# Antibody substitutions against Enterocin A Immunity

The target is Enterocin A Immunity from Bacillales, a protein of the kind that protects bacteria from their own antimicrobial peptides. The modelled site is mostly helical and mixes acidic and basic side chains with tyrosines.

Target sequence: MKKDQFDEVTLKHIRNRLDYIYSIAKKNYNDNPALMDTIESLAQVGIMFTTIKLQEVNDDEETKSPQGYILSKLSNSYSRMTEYEKQKVKDFPDWKL

Starting antibody Fv: VH: EVQLVQSGAEVKKPGSSVKVSCKASGGSFSSDAYSWVRQAPGQGLEWMGVIIPAYDYIDYAQKFQGRVTITADESTSTAYMELSSLRSEDTAVYYCARSRPNRNSLALDYWGQGTLVTVSS VL: NFMLTQPHSVSESPGKTVTISCTRSSGNRGDLIDQWYQQRPGSAPTTVIYRGNNRPSGVPDRFSGSIDSSSNSASLTISGLKTEDEADYYCQSSDVSTNRAVFGGGTKLTVL

Structure prediction before any mutation:
């Protein structure tokens, strides 16, 4: 029987911190929409991995479609960071013409 | 601009199935989330499930698990909701609604016109 | 799973201010109540508030929302009430652990 690298108490602490980060990003969306959406989505990815691991440690019912969920949230983060980087560009590349 | 156009009203007998369509136009279909929400006469909104076609992400409300099937056809930009083993209490207006995953929100900001499904013997 | 509770009805006179509350029965801090929908009779719902206090284009600034960041509650406030504001109003949250939408039971606003 292999020993788990995470216990329930530690996983719950990780989840609580991710929940806090998630809630603060949602609350402060208007301060910087692109960055706050990115933080929110990355927190949701961490929450899903933590949830899956909690289910394994507790032998609980499994989440439906966790891979699709994670991919959708990472795609959102990727898109938002791409938008953010484009807004910082002061010169236009030659290919724009 | 996004438009969601649903199929027409249906009258069904108990024990049968209904499949409602929702054709999206004016945007990218596969990367957005499409939810189904129903409303019985005089009642509130009830979320049934969601699909995000690009990621094969599908989820259903527990109440409908086993009776509802949500699908999408990317070639026609159409989402579908099928509800089986119909009962009289399934009489409702069925809405499709879109959210933009790029905003990382389940805000349902585009709604179809609704499809009345009446279940009567 | 959690439930969102709204008052069944509220009423107020034209020109006045009304506040509609929404309370979550339980849940984690990440399950914020951050969406509000208006539904006029015979019509599909429309969004009036998203992400706590953002208004879609075309929604007047007399609609505002608030979230108690430490609590299980949120409010929709409509100032300068007009007769066209008479409608049903629904709050919504997402369950962060399942990414499922949860609606409140709805509040009927009557403008007397």
């Amino acid at each position: 029987m292999k020993k788990d690298q995470f216990d329930e108490v530690t996983l719950k602490h990780i989840r609580n911190r991710l929940d806090y980060i998630y809630s603060i990003a949602k609350k402060n969306y208007n301060d910087n929409p692109a960055l706050m959406d990115t933080i929110e989505s990355l927190a949701q990815v961490g929450i899903m991995f933590t949830t899956i691991k909690l289910q394994e440690v507790n032998d609980d019912e499994e989440t439906k479609s966790p891979q699709g969920y994670i991919l959708s949230k990472l795609s959102n983060s990727y898109s938002r960071m791409t938008e953010y980087e484009k807004q910082k560009v002061k010169d236009f590349p030659d290919w724009k013409l | 601009e996004v438009q969601l156009v649903q199929s027409g009203a249906e009258v069904k007998k108990p024990g049968s199935s209904v499949k409602v369509s929702c054709k999206a136009s004016g945007g990218s279909f596969s990367s957005d989330a499409y939810s189904w929400v129903r409303q019985a006469p005089g009642q509130g909104l009830e979320w049934m499930g969601v699909i995000i076609p690009a990621y094969d992400y599908i989820d259903y409300a527990q109440k409908f698990q086993g009776r509802v099937t949500i699908t999408a056809d990317e070639s026609t930009s159409t989402a579908y909701m099928e509800l089986s083993s119909l009962r009289s209490e399934d009489t409702a207006v069925y809405y499709c609604a879109r959210s933009r995953p790029n905003r990382n929100s389940l805000a349902l900001d585009y709604w179809g016109q609704g499809t009345l499904v009446t279940v009567s013997s | 799973n959690f439930m969102l509770t709204q008052p069944h009805s509220v009423s107020e006179s034209p020109g006045k201010t009304v506040t509609i509350s929404c309370t979550r029965s339980s849940g984690n801090r990440g399950d914020l109540i951050d969406q509000w929908y208006q539904q006029r009779p015979g019509s599909a719902p429309t969004t009036v508030i998203y992400r706590g206090n953002n208004r879609p284009s075309g929604v007047p600034d007399r609609f505002s929302g608030s979230i108690d960041s430490s609590s299980n509650s949120a409010s929709l406030t409509i100032s300068g009430l007009k007769t066209e504001d008479e409608a049903d109003y629904y709050c919504q949250s997402s369950d962060v652990s399942t990414n499922r939408a949860v609606f409140g039971g709805g509040t009927k606003l009557t403008v007397l």

Binder residues are labelled HC (heavy chain) or LC (light chain) and numbered sequentially along each chain. Every structure here is predicted, and every effect comes from comparing computed interfaces, not from measurement. Each candidate is made from, and judged against, the best design so far, called the reference.

## Candidate 1: LC asparagine 28 to serine, arginine 29 to aspartate, serine 97 to tyrosine

Together these substitutions are expected to help. In CDR-L1, LC Ser28 hydrogen-bonds to target Asp19, which the asparagine only grazes, while LC Asp29 gives up the arginine's contact with target Tyr20. In CDR-L3, LC Tyr97 rests against target Arg15 and Ile47, covering surface that serine hardly reaches. HC Asn104 also gains a hydrogen bond to target Asn76. The credit cannot be divided, and all three enter the reference.

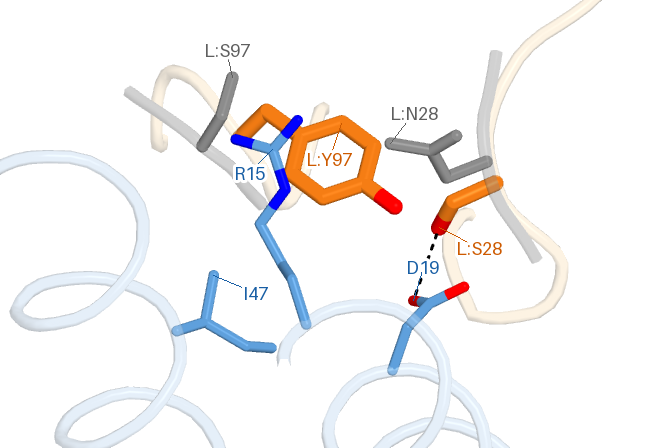
LC serine 97 to tyrosine and asparagine 28 to serine, with old side chains gray, new ones orange, and target Arg15, Asp19 and Ile47 blue. Here and below, any dashes link polar atoms that lie close in one sampled model; some don't hold up in repeat predictions, and the text doesn't count them.

## Candidate 2: HC isoleucine 58 to threonine

Computed binding goes down sharply with this CDR-H2 threonine. HC Ile58 hydrogen-bonds through its backbone to target Ser65, whereas the variant has no reliable placement. Threonine offers the same backbone groups, so the larger, nonpolar side chain may help position them.

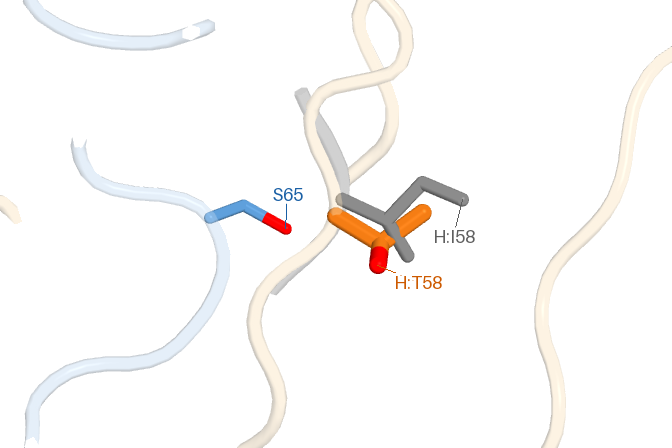
HC isoleucine 58 to threonine, beside target Ser65.

## Candidate 3: HC asparagine 104 to valine

Valine at this CDR-H3 position is predicted to be harmful. HC Asn104 lies against target Glu40 and Ser41 and hydrogen-bonds to Ser41, Asn76 and the Asp37 backbone. A valine side chain cannot make such bonds, a plausible cause, although the variant's pose is uncertain.

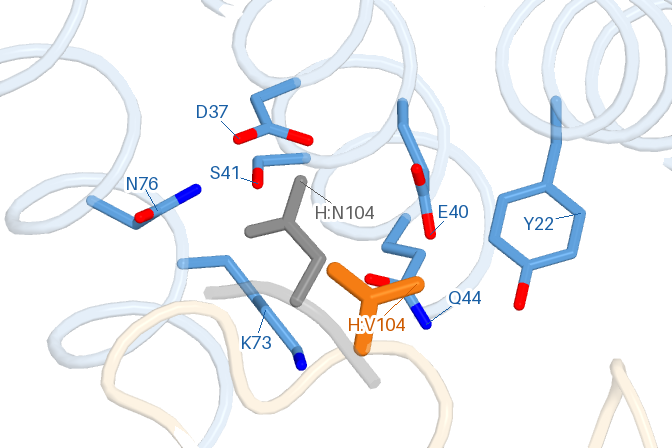
HC asparagine 104 to valine, among target residues including Asp37, Glu40, Ser41 and Asn76.

## Candidate 4: LC serine 94 to tyrosine

This CDR-L3 substitution brings a predicted gain and is kept. Neither residue touches the target consistently. Elsewhere, target Asp19 gains a hydrogen bond from the LC Gly30 backbone and contact with LC Tyr97, while HC Asn104 loses its packing against target Ser41. The ring may act indirectly by settling the light-chain loops.

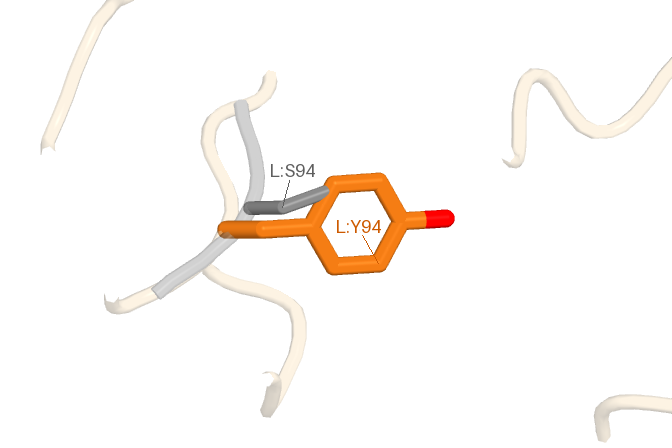
LC serine 94 to tyrosine, with no target residue near enough to draw.

## Candidate 5: LC glycine 30 to arginine, leucine 32 to tyrosine, arginine 51 to tyrosine

The trio gives a large predicted loss and no dependable pose. In the reference, LC Gly30 bonds to target Asp19, and LC Leu32 leans on target Lys26 and Lys27. LC Arg51, in CDR-L2, meets target Tyr29 and forms salt bridges with Asp37 and Glu40. Tyrosine cannot replace that charge, and the bulkier CDR-L1 residues may crowd the helix, but these causes cannot be separated.

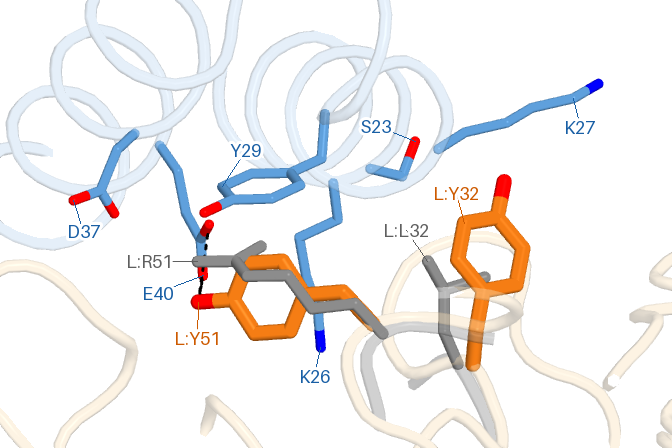
LC arginine 51 to tyrosine and leucine 32 to tyrosine, near target Lys26, Lys27, Tyr29, Asp37 and Glu40.

## Candidate 6: HC tyrosine 55 to isoleucine; LC aspartate 29 to asparagine

This pair is expected to hurt badly. HC Tyr55, in CDR-H2, covers target Gly68, Leu71, Ser72 and Ser75 and hydrogen-bonds to the last. LC Asp29 makes a backbone hydrogen bond to target Asp19 but brings a like charge close. The variant cannot be placed confidently; losing the ring and hydroxyl may outweigh any relief from repulsion.

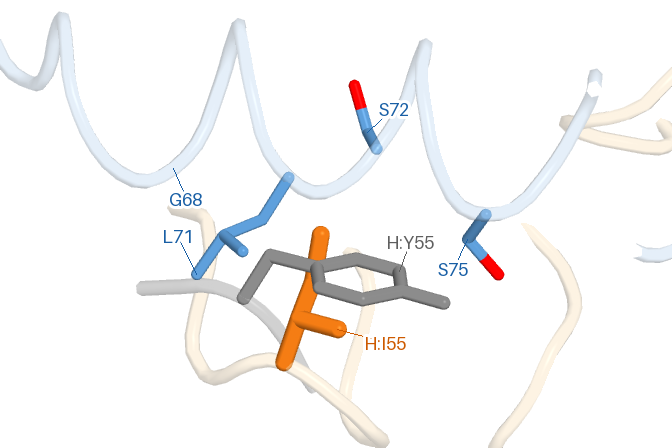
HC tyrosine 55 to isoleucine, with target Gly68, Leu71, Ser72 and Ser75.

## Candidate 7: LC glycine 30 to asparagine, tyrosine 97 to aspartate

With both substitutions, computed binding falls steeply. Each position loses its hydrogen bond to target Asp19, and LC Asp97 keeps none of the tyrosine's packing. An acid probably suits the neighbourhood of Asp19 poorly. The links from LC Ser28 to target Asp19 and from LC Asp34 to target Lys26 also vanish, though LC Asp29 gains a salt bridge with target Lys27.

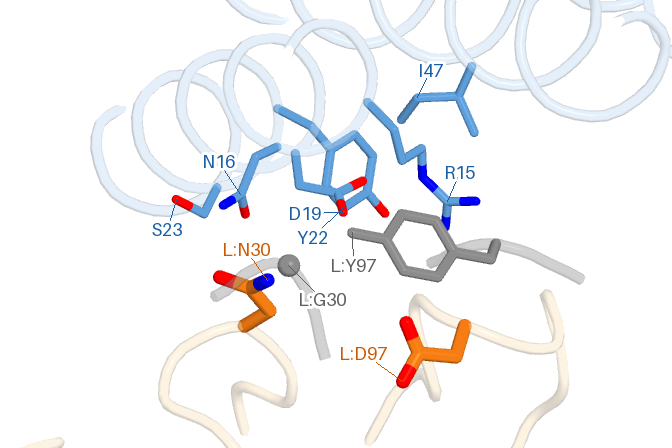
LC glycine 30 to asparagine and tyrosine 97 to aspartate, near target Arg15, Asp19, Ser23 and Ile47.

## Candidate 8: LC tyrosine 97 to proline

Proline here is predicted to be very harmful. It only brushes the target, whereas the tyrosine sits against Arg15, Asp19 and Ile47 and hydrogen-bonds to Asp19. LC Ser28 and LC Gly30 lose their bonds to that aspartate too, suggesting that the missing ring or the constrained backbone also disturbs CDR-L1.

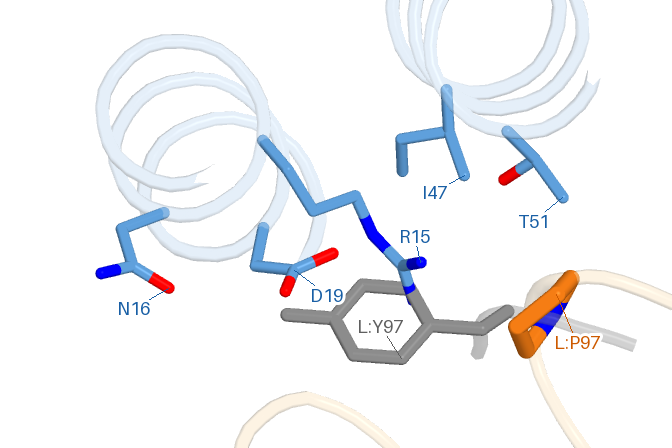
LC tyrosine 97 to proline, near target Arg15, Asp19, Ile47 and Thr51.

## Candidate 9: HC isoleucine 58 to threonine

On the current reference, this substitution is again expected to hurt, though less severely. HC Ile58 now lies along target Lys64 besides bonding to Ser65; threonine scarcely reaches either. HC Tyr60 also loses target Lys64, while LC Asn99 gains a hydrogen bond to target Tyr69. Isoleucine's bulk seems to hold this part of the interface together.

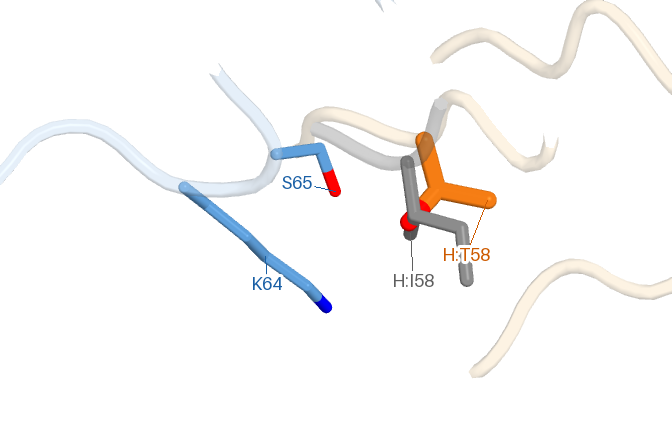
HC isoleucine 58 to threonine, beside target Lys64 and Ser65.

## Candidate 10: HC arginine 103 to histidine

This CDR-H3 histidine is predicted to be harmless, with no clear gain, so the reference stands. The arginine sits near the like-charged target Arg80, while histidine makes no lasting contact. Hydrogen bonds appear from the HC Asn104 backbone to target Gln44 and from LC Asn99 to target Tyr69. The repulsion apparently costs little.

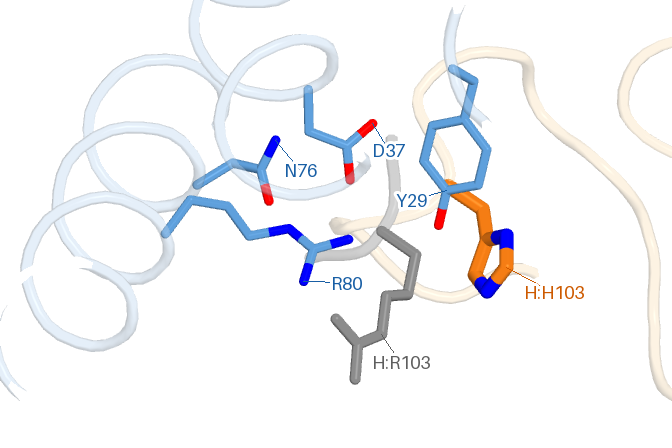
HC arginine 103 to histidine, with target Tyr29, Asp37, Asn76 and Arg80.

## Candidate 11: HC alanine 107 to leucine; LC valine 96 to proline, tyrosine 97 to serine

A large predicted loss follows, with the pose unresolved. HC Ala107, in CDR-H3, has no stable target contact, but LC Val96 touches target Tyr22 and LC Tyr97 spans target Arg15, Asp19 and Ile47. Disruption of CDR-L3 is a likely contributor, though the leucine may also matter.

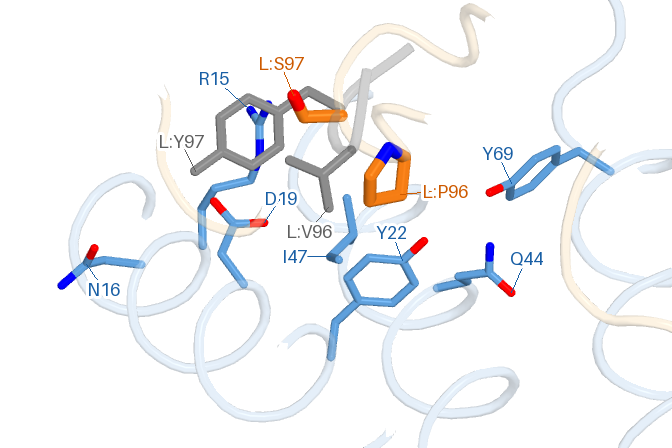
LC tyrosine 97 to serine and valine 96 to proline, near target Arg15, Asp19, Tyr22 and Ile47.

## Candidate 12: HC aspartate 56 to histidine, proline 101 to histidine; LC tyrosine 97 to asparagine

Computed binding goes down for this combination. HC His56, in CDR-H2, loses the backbone hydrogen bond to target Ser65, and HC His101, in CDR-H3, loses a faint contact with target Asn76. LC Asn97 merely skims target Arg15 and Thr51. LC Val96 picks up target Ile47, apparently too little to compensate.

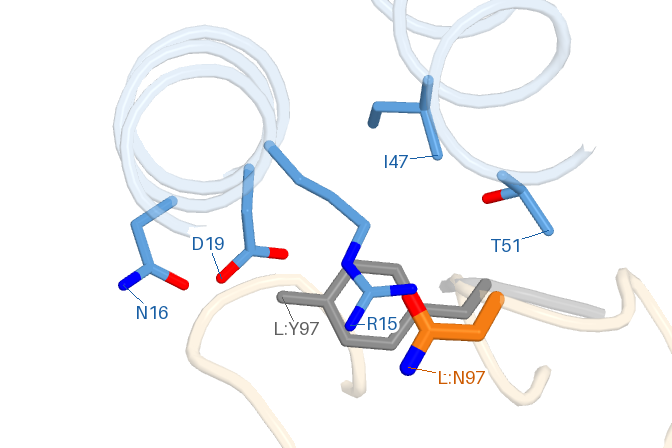
LC tyrosine 97 to asparagine, near target Arg15, Asp19, Ile47 and Thr51.

## Candidate 13: HC aspartate 56 to serine, asparagine 104 to isoleucine; LC aspartate 34 to asparagine

These three are expected to hurt greatly, and no trustworthy pose emerges. In the reference, the HC Asp56 backbone bonds to target Ser65, HC Asn104 bonds to target Ser41, and LC Asp34 in CDR-L1 pairs with target Lys26. Isoleucine lacks the polar amide and asparagine lacks the charge, so either loss could contribute.

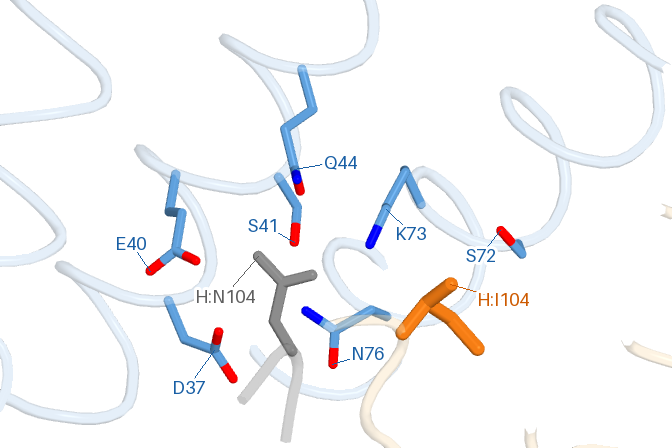
HC asparagine 104 to isoleucine, with the variant laid onto the earlier pose near target Asp37, Glu40, Ser41 and Gln44.

## Candidate 14: LC valine 96 to proline

Even alone, this proline gives a large predicted loss. It keeps the contact with target Tyr22 and adds a backbone hydrogen bond to Tyr69. However, LC Ser28 and LC Gly30 lose their bonds to target Asp19, LC Leu32 leaves target Lys27, and LC Arg51 nears the like-charged target Lys26. A stiffer CDR-L3 may misalign its neighbours.

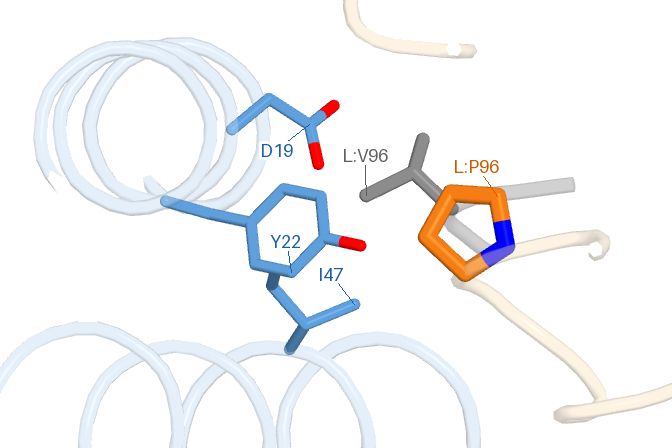
LC valine 96 to proline, with target Asp19, Tyr22 and Ile47.

## Candidate 15: LC asparagine 99 to aspartate

An acid at this CDR-L3 position is predicted to be helpful and joins the reference. Similar in shape to asparagine, it stays against target Tyr69 and adds a salt bridge to Lys73. That pairing probably outweighs the lost hydrogen bond between LC Ser28 and target Asp19.

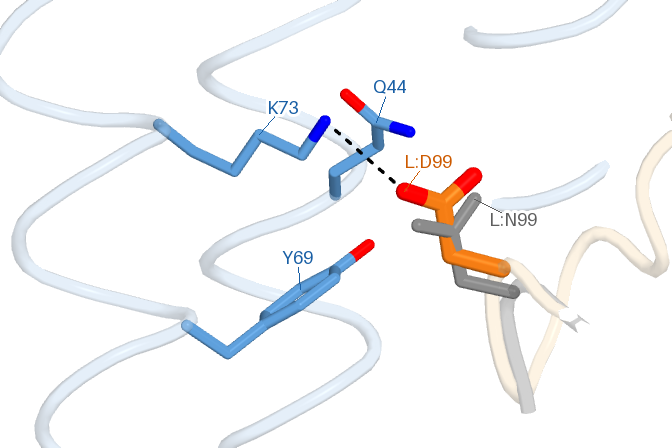
LC asparagine 99 to aspartate, with target Gln44, Tyr69 and Lys73.

## Candidate 16: HC proline 101 to tyrosine

Computed binding drops with this tyrosine, and the pose shifts. The proline grazes target Asn76; its replacement finds no steady partner. HC Arg103 and HC Asn104 gain hydrogen bonds, but HC Tyr55 leaves target Gly68, HC Ile58 leaves target Lys64, and LC Asp29 loses its bond to target Asp19. Proline may serve mainly to shape CDR-H3.

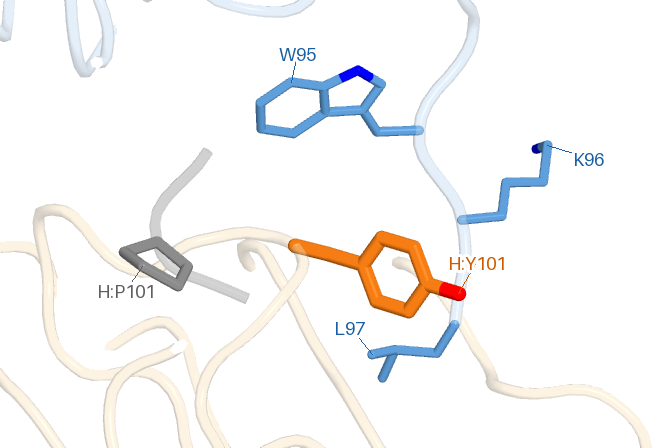
HC proline 101 to tyrosine, with the old binder laid onto the new pose and target Trp95, Lys96 and Leu97 drawn.

## Candidate 17: HC serine 31 to threonine; LC glycine 52 to isoleucine

The pair yields a predicted gain and is kept. HC position 31, in CDR-H1, has no steady contact either way. In CDR-L2, LC Ile52 reaches target Lys27 as glycine does not, plausibly using the lysine's hydrocarbon stem. LC Asn53 gains a hydrogen bond to target Asn30, and HC Arg103 settles against target Arg80. LC Ser28 regains target Asp19, while LC Asp29 loses both its bond and its like-charge approach there. The contacts point to the isoleucine, but it is not tested alone.

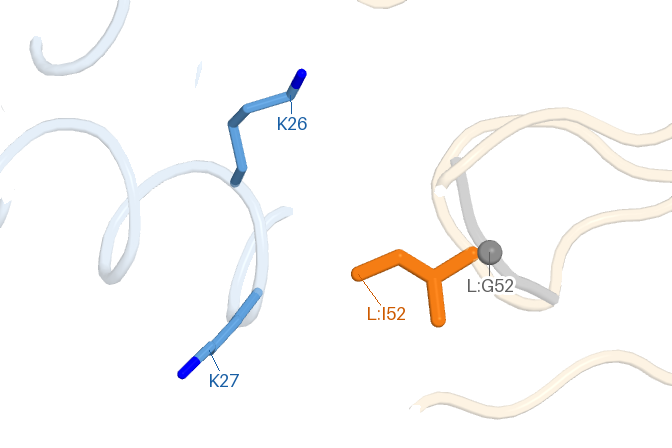
LC glycine 52 to isoleucine, beside target Lys26 and Lys27.

## The resulting design

Candidate 17 is the best overall, with predicted binding far above the start. It carries HC Thr31 and LC Ser28, Asp29, Ile52, Tyr94, Tyr97 and Asp99.

Final sequence: VH: EVQLVQSGAEVKKPGSSVKVSCKASGGSFSTDAYSWVRQAPGQGLEWMGVIIPAYDYIDYAQKFQGRVTITADESTSTAYMELSSLRSEDTAVYYCARSRPNRNSLALDYWGQGTLVTVSS VL: NFMLTQPHSVSESPGKTVTISCTRSSGSDGDLIDQWYQQRPGSAPTTVIYRINNRPSGVPDRFSGSIDSSSNSASLTISGLKTEDEADYYCQSYDVYTDRAVFGGGTKLTVL

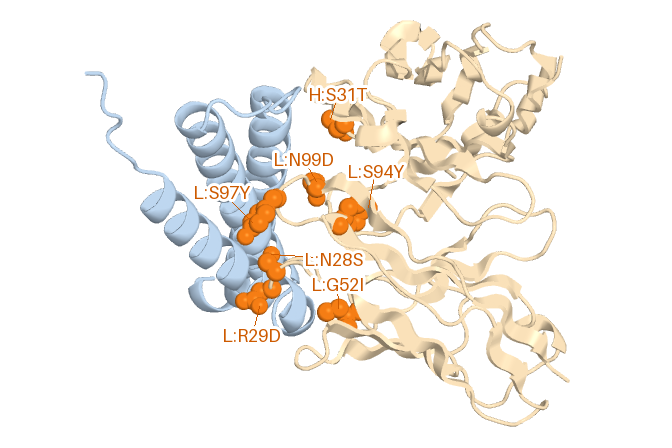
The whole final complex, with the target pale blue, the binder pale orange and side chains that differ from the start as orange spheres.

## What this target wants

The predictions favor tyrosine at LC 97 against target Arg15, Asp19 and Ile47, with small residues at LC 28 and 30 hydrogen-bonding to that aspartate. They favor complementary charges: LC Asp99 for target Lys73 and, on evidence from combined substitutions only, LC Asp34 for target Lys26 and LC Arg51 for target Asp37 and Glu40. Aliphatic side chains at LC 32 and 52 appear to suit target Lys27, and LC Tyr94 seems to help indirectly.

On the heavy chain, the predictions favor isoleucine at 58 by target Lys64 and Ser65, a polar amide at 104, and probably tyrosine at 55 along target Gly68 to Ser75. HC 103 tolerates histidine. Substitutions to avoid are proline at LC 96 or 97, smaller residues at LC 97, threonine at HC 58, nonpolar residues at HC 104, and tyrosine in place of HC Pro101.